Side-chain substitutions in a nanobody against a ubiquitin-like domain

The site on this ubiquitin-like domain-containing protein from Cyprinodontiformes posed a mixed chemical problem. Its strands exposed aliphatic side chains alongside a histidine and lysines, while the surrounding loops presented both positive and negative charges. A binder had to cover the nonpolar surface without stranding polar groups as water was displaced. All structures and outcomes described here came from computation, and none was measured in an assay.

Target sequence: MGRIYQVVVLVTGLDGQKITIDLCDNEKDMQRITVLELKQKIVGRIPGIPAGRTISDMKLIFGNKRLEADDTRLCEYGVIHKSSIHMVISLDGGPSL

Starting nanobody (VHH), 116 residues: QVQLQESGGGLVQPGGSLRLSCAASGDVDSIVIVGWYRQSPGKQRELVATIDMFGDTFHVYSVKGRFTISRENAKNAWYLQMNSLKPEDTGVYYCHAYDMDGAQSWGQGTQVTVSS

Folding the sequences together gives this model.
């Protein structure tokens, strides 16, 4: 029996909106989820973000660390159930929010 | 917790400049992202600029090249340098901070009026 493992994504630039992202339903999968997979789960969930945003435009911060390496597991950064992850909107050339 | 206080607003002619300040107190070491937002009359509050704890900045299109967000070396104050001001920049400017745990703090706002 597993629980639904989640993180809370805090989107700067959208007036402090929080978006809960369901990651998986068991600890084994939680131990293997990567930064890339998290970014894929976020894409399309953030209201007001233009279509055509790529995963490479997404900047994530957890604690005092950038989540820069897409193939690195979240657990290696210390991310656990209900961790808060900041998403910085870094959109060179994108529309105003 | 973190408390924010803005200052530096005022009345200025088109083409003029202002520098807004945001002073933070309380648990300032927990701050990861600071932003300036503005609210024009009859409109929703909108993002103007952000700076993160690593010094990376973002500015919205309407202010890019005219406004610059920056951080004081002591890391308890942030600034918005506003150049080439236009009447459409008029509004109440708010400082906003996220901490490591996702808590938010807002200042009370400072009025910027760009008018002849």
């Amino acid at each position: 029996m597993g629980r639904i493992y989640q993180v809370v994504v805090l989107v700067t630039g959208l007036d402090g909106q929080k978006i809960t992202i369901d990651l998986c339903d068991n600890e084994k999968d939680m131990q293997r989820i990567t930064v890339l997979e998290l970014k894929q789960k976020i894409v399309g969930r953030i209201p007001g973000i233009p279509a055509g945003r790529t995963i490479s435009d997404m900047k994530l911060i957890f604690g005092n660390k950038r989540l820069e390496a897409d193939d690195t597991r979240l657990c290696e950064y210390g991310v656990i159930h209900k961790s808060s992850i900041h998403m910085v909107i870094s959109l060179d050339g994108g529309p105003s929010l | 917790q973190v408390q924010l206080q803005e200052s530096g607003g005022g009345l200025v002619q088109p083409g003029g400049s202002l520098r807004l300040s945001c002073a933070a107190s309380g648990d300032v070491d927990s701050i990861v992202i600071v932003g300036w937002y503005r609210q024009s009359p009859g409109k929703q509050r909108e993002l103007v600029a952000t700076i993160d704890m690593f010094g990376d900045t973002f500015h919205v299109y309407s202010v890019k090249g005219r406004f610059t967000i920056s951080r004081e070396n002591a890391k308890n104050a942030w600034y918005l340098q506003m150049n080439s001001l236009k009447p459409e920049d008029t509004g109440v400017y708010y400082c906003h901070a996220y901490d490591m745990d996702g808590a938010q703090s807002w200042g009370q706002g400072t009025q910027v009026t760009v008018s002849s």

Residues were numbered sequentially along each chain, without an antibody numbering scheme. In the starting model, the binder's CDR1 and CDR3 met the target strand bearing H86, CDR2 lay against target I61, N64 to R66 and I89 to L91, and framework residues reached target G13, D15 and D92. Each round altered the working design, meaning the best design up to that point, and was compared with it.

In round 1, D56N in CDR2 was predicted to bind worse. The aspartate had formed a salt bridge with target R66, and the variant could not be placed reliably on the target. Asparagine is nearly the same size but neutral, so the loss of charge was the likely cause. D56 was retained.

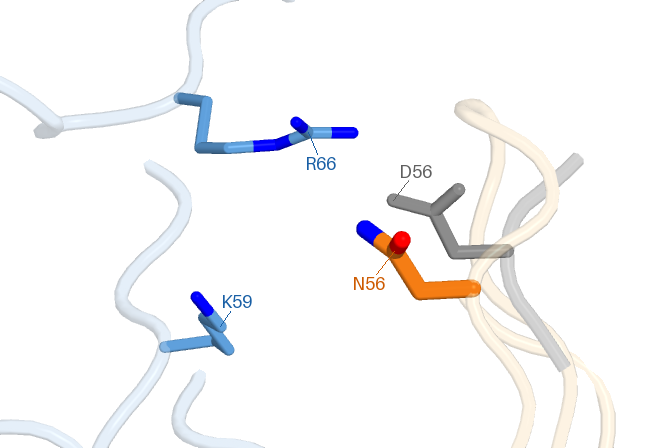
D56N is shown with target K59 and R66, with the old side chain in gray, the new one in orange and target residues in blue. Here and below, any dashes link polar atoms that lie close in one sampled model; the text goes by what most predictions agree on, which may be fewer bonds.

Round 2 tested F54V, also in CDR2, and computed binding went down sharply. The phenylalanine had rested against target I61, K65 and R66, whereas valine gave no dependable model of the complex. A flat ring can cover both an aliphatic residue and the long stems of basic side chains, a span that valine was probably too short to match.

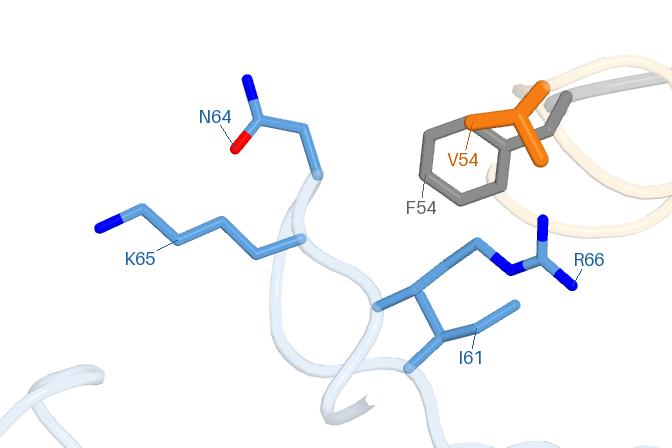
F54V is shown with target I61, N64, K65 and R66.

The neighboring substitution M53N, in round 3, was computed to be unfavorable. Methionine had lain against target N64, and with asparagine the binding mode became uncertain. Although its partner was polar, this position appeared to suit a larger nonpolar side chain better than a short amide.

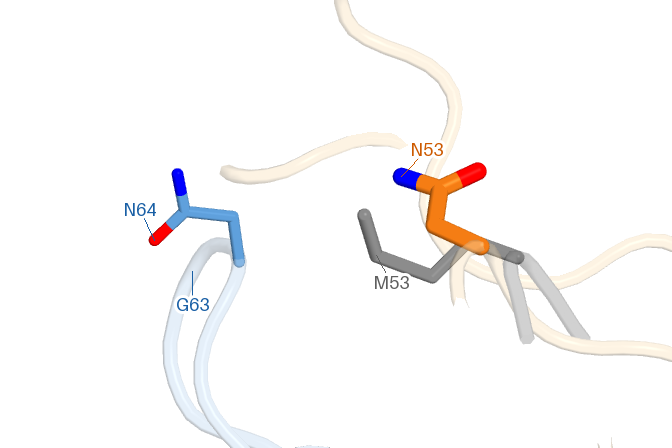
M53N is shown with target G63 and N64.

Round 4 combined I33F in CDR1 with D99G in CDR3, and the predicted effect was negative. I33 had contacted target H86 and V88, and the backbone of D99 had hydrogen-bonded to H86. No reliable arrangement emerged for the variant. The ring might have crowded the strand, or glycine might have loosened the loop, but the two effects could not be separated.

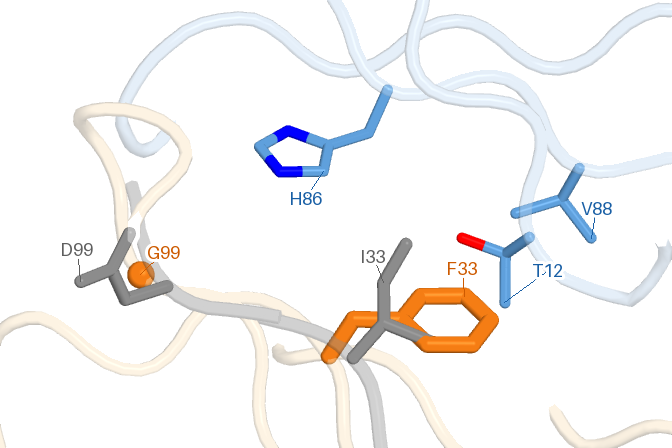
I33F/D99G is shown with target T12, H86 and V88.

With F54I in round 5, the design was predicted to bind far worse. The ring's contacts with target I61, K65 and R66 again gave way to an unresolved complex. Isoleucine is larger than valine and strongly hydrophobic, which suggested that nonpolar character alone was insufficient here. The starting sequence remained the working design.

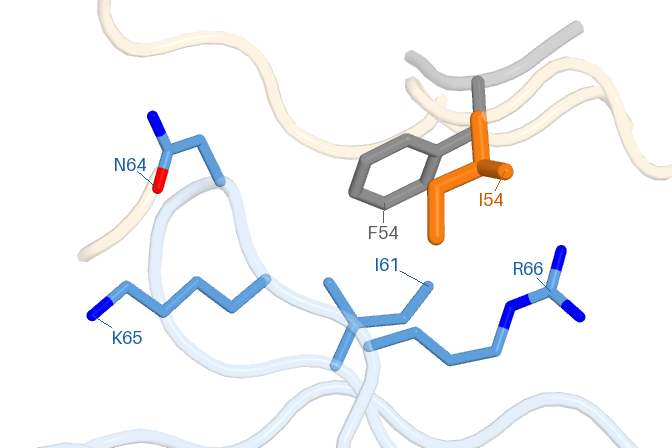
F54I is shown with target I61, N64, K65 and R66.

In round 6, F58Q in CDR2 was expected to help. Phenylalanine had packed against target I89, S90 and L91, while glutamine only grazed these residues and V88. The lighter contact did not explain the gain, although an amide may suit a strand edge with exposed backbone, and later models showed Q58 hydrogen-bonded to the main chain of target L91. F58Q entered the working design.

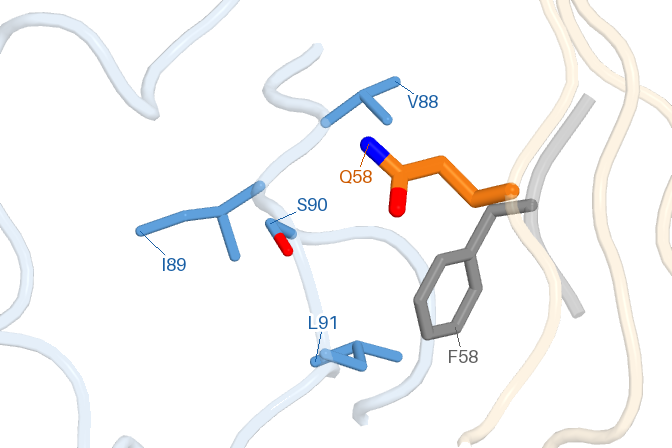
F58Q is shown with target V88, I89, S90 and L91.

M53L, in round 7, left computed binding essentially unchanged. Leucine kept the contact with target N64 and added one with I61, while binder M100 lost its own contact with N64. Taken with the asparagine result, this suggested that a nonpolar side chain of roughly methionine's size was adequate. M53 was kept.

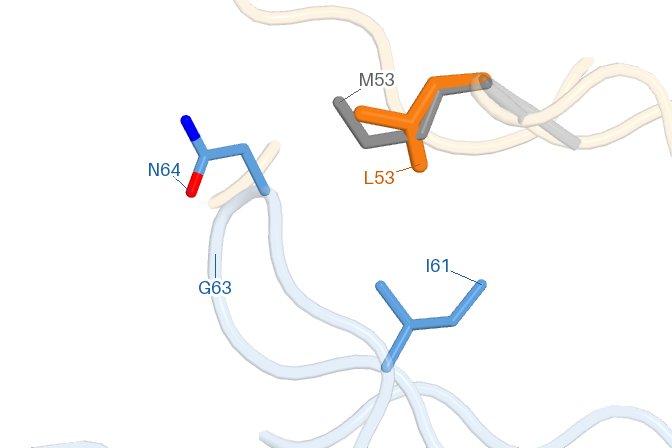
M53L is shown with target I61, G63 and N64.

Round 8 paired M53N with D56E, and the predicted effect was strongly negative. In the working design, M53 touched target N64 and D56 formed salt bridges with both K59 and R66, but the variant had no trustworthy placement. Glutamate keeps the charge yet extends it by one carbon, possibly disturbing that geometry. Because M53N had already been unfavorable alone, the share due to D56E remained uncertain.

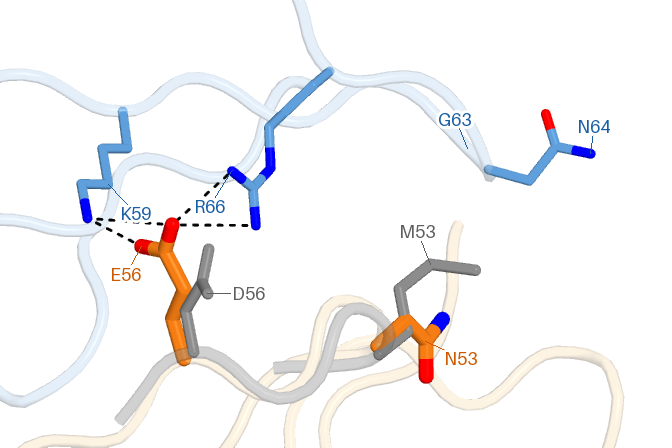
M53N/D56E is shown with target K59, G63, N64 and R66.

Round 9 repeated F54I, now alongside Q58, and it was computed to be highly unfavorable. F54 had covered target I61, N64, K65 and R66, and without it the nanobody again found no well-defined position. The preference for the ring thus held with either residue at binder position 58.

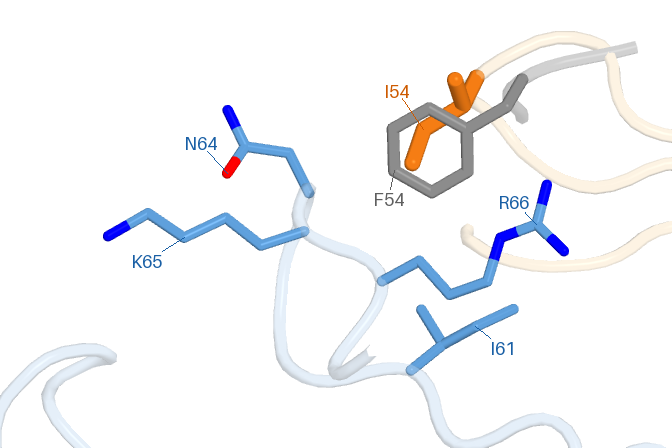
F54I is shown with target I61, N64, K65 and R66.

For Q104E in CDR3, tested in round 10, the predicted effect was neutral. Glutamine had only brushed target D15 and G16, and glutamate brushed G16 alone. So peripheral a side chain could presumably keep its new charge in water. The substitution was not carried forward.

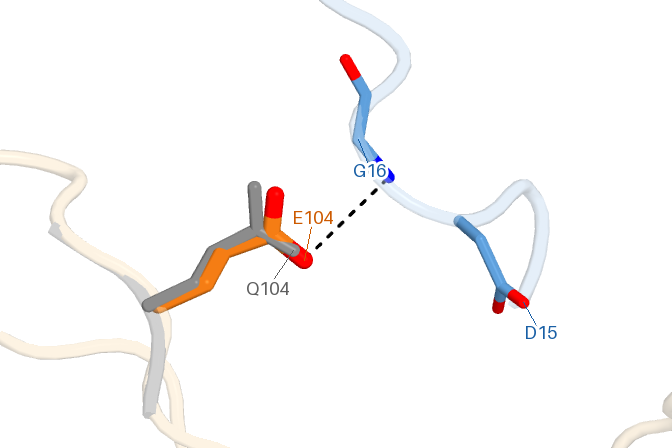
Q104E is shown with target D15 and G16.

In round 11, I33K was expected to hurt considerably. Isoleucine had sat against target H86 and V88, and the lysine variant yielded no credible complex. Placing a charge on this largely nonpolar strand surface probably carried a desolvation cost that no acidic partner repaid.

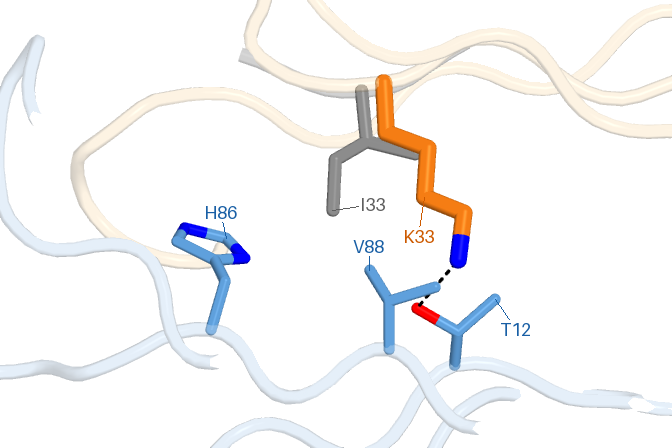
I33K is shown with target T12, H86 and V88.

Round 12 introduced Y98S in CDR3, and computed binding went up. Tyrosine had packed on target L10 and H86. Serine gave up L10 but stayed against H86 and formed a hydrogen bond with it. Further along the loop, binder D101 and G102 gained backbone hydrogen bonds to target S84 and K18, respectively. Removing the bulky ring may have let CDR3 settle closer to the strands. Y98S joined F58Q in the working design.

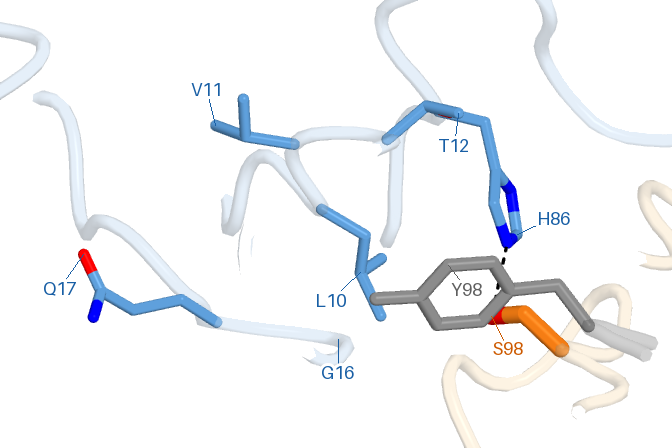
Y98S is shown with target L10, V11, T12, G16, Q17 and H86.

The pair I33V/Q58F, in round 13, was predicted to bind worse. Valine kept the contact with target H86 but lost the one isoleucine now made with T12. The restored phenylalanine touched only target L91, giving up glutamine's contacts with V88 and S90 and its hydrogen bond to the L91 backbone. Binder Q104 gained a hydrogen bond to the backbone of target G16. The result agreed with round 6, though the cost of I33V was not isolated, and neither substitution was kept.

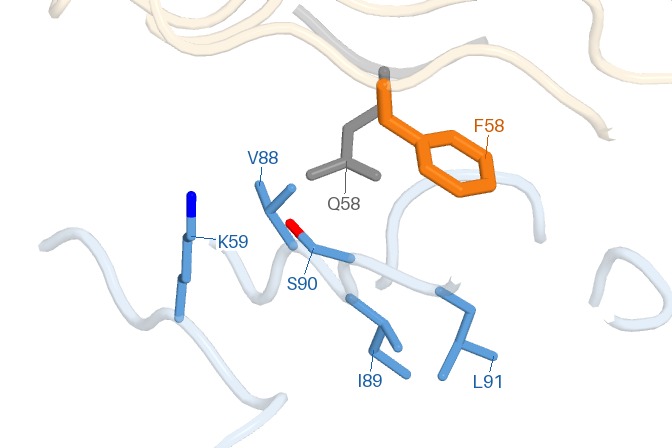
Q58F is shown with target K59, V88, I89, S90 and L91.

D101N in CDR3, in round 14, made no appreciable difference to computed binding. The backbone hydrogen bond from D101 to target S84 faded to a marginal contact, while binder Q104 gained packing on target L10 and a hydrogen bond to the G16 backbone. These shifts may have offset each other, and the charge at position 101 seemed dispensable. The working design was unchanged.

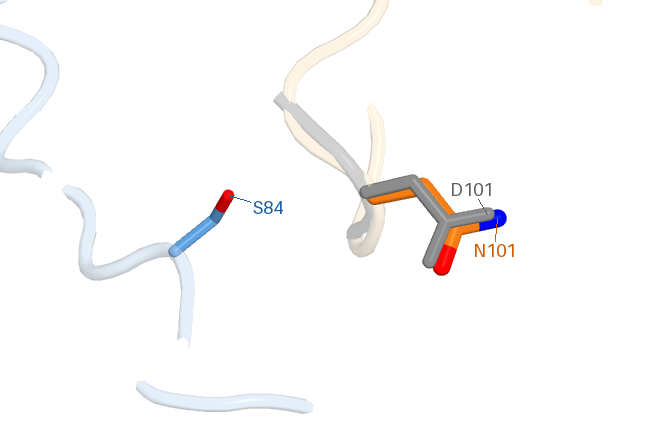
D101N is shown with target S84.

In round 15, F54L was computed to be unfavorable. Leucine retained target R66 but lost I61, N64 and K65. The salt bridge from binder R45 to target D15 also disappeared, as did the contact of binder M100 with target N64. Leucine appeared less disruptive than the beta-branched valine and isoleucine, but none of them matched phenylalanine, probably for lack of its broad, flat face.

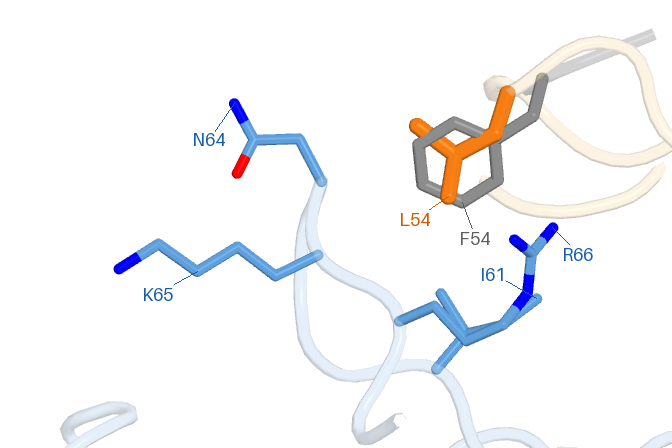
F54L is shown with target I61, N64, K65 and R66.

Round 16 made two CDR3 substitutions, M100R/G102I, and the predicted effect was positive. Arginine kept methionine's contact with target G63 but not with N64. Isoleucine preserved glycine's backbone hydrogen bond to target K18 and added packing against V8, L10, K18, S84 and H86. Binder Q104 engaged target L10 and the G16 backbone, while D101 lost its hydrogen bond to target S84. Covering the exposed strand face with an aliphatic side chain was a plausible source of the gain, but neither substitution was tested alone. Both were carried forward.

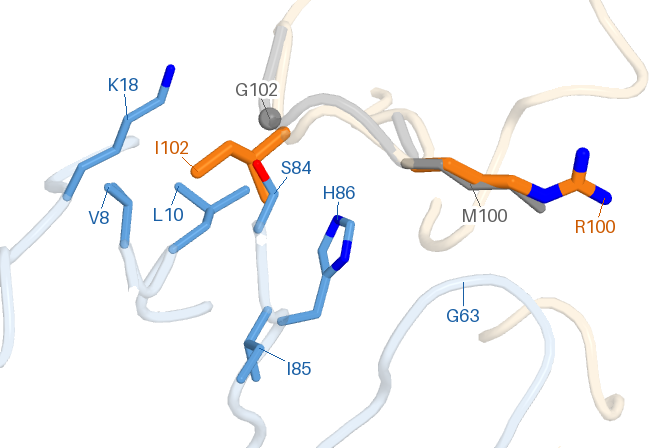
M100R/G102I is shown with target V8, L10, K18, G63, S84, I85 and H86.

Q104E returned in round 17 and was expected neither to help nor to hurt. Glutamate kept the packing on target L10 and G16 and reached K18, but lost the hydrogen bond to the G16 backbone. Binder W106 also lost contact with target D15. Approaching a lysine may have compensated for giving up the amide donor, and Q104 stayed.

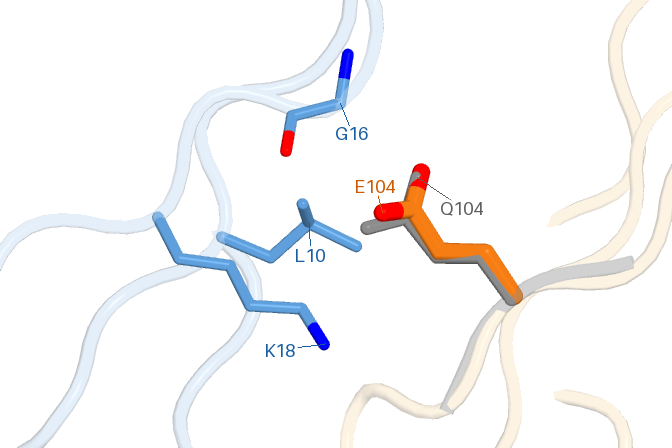
Q104E is shown with target L10, G16 and K18.

With D101E/Q104E in round 18, computed binding stayed about level. Either acid at position 101 made only glancing contact with target S84. E104 kept target L10 but lost both the packing and the hydrogen bond at G16, and binder W106 again left target D15. These contacts appeared to contribute little, and the pair was not adopted.

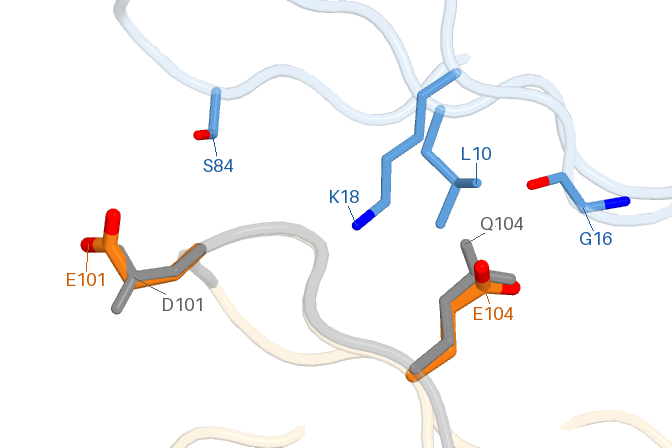
D101E/Q104E is shown with target L10, G16, K18 and S84.

In round 19, H59I in CDR2 was predicted to bind about equally well. Histidine had only skimmed target L91, isoleucine made no persistent contact, and binder W106 lost its contact with target D15. Position 59 seemed to lie outside the productive interface, and H59 was retained.

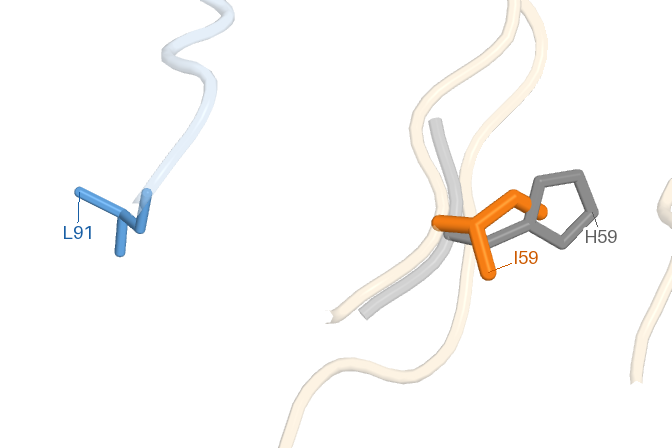
H59I is shown with target L91.

The best design overall was that of round 16, carrying F58Q/Y98S/M100R/G102I. It was predicted to bind far better than the starting nanobody, and its interface was modelled with confidence.

Final sequence: QVQLQESGGGLVQPGGSLRLSCAASGDVDSIVIVGWYRQSPGKQRELVATIDMFGDTQHVYSVKGRFTISRENAKNAWYLQMNSLKPEDTGVYYCHASDRDIAQSWGQGTQVTVSS

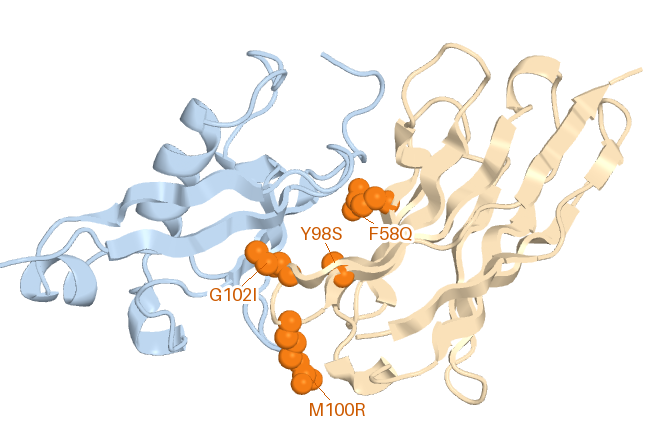
The final complex is shown with the target in pale blue, the binder in pale orange and the side chains that differ from the start as orange spheres.

Taken together, the predictions favored a binder anchored through CDR2, with an aromatic ring at position 54 across target I61 and N64 to R66, an aspartate at 56 between target K59 and R66, and methionine or leucine at 53 beside target N64. On the strand face, they favored isoleucine at binder position 33 against target H86 and, in combination with R100, isoleucine at 102 over target V8 and L10. Polar residues were preferred to the original rings at two binder positions: glutamine at 58, within hydrogen-bonding reach of the target L91 backbone, and serine at 98, bonded to target H86. The framework salt bridges from binder R45 and K64 to target D15 and D92 were present in the final model but were not tested by substitution.

The predictions argued against aliphatic replacements for binder F54, a neutral amide at 56, a short polar residue at 53 and lysine at 33. Binder positions 59, 101 and 104 tolerated the substitutions tried but offered no computed gain.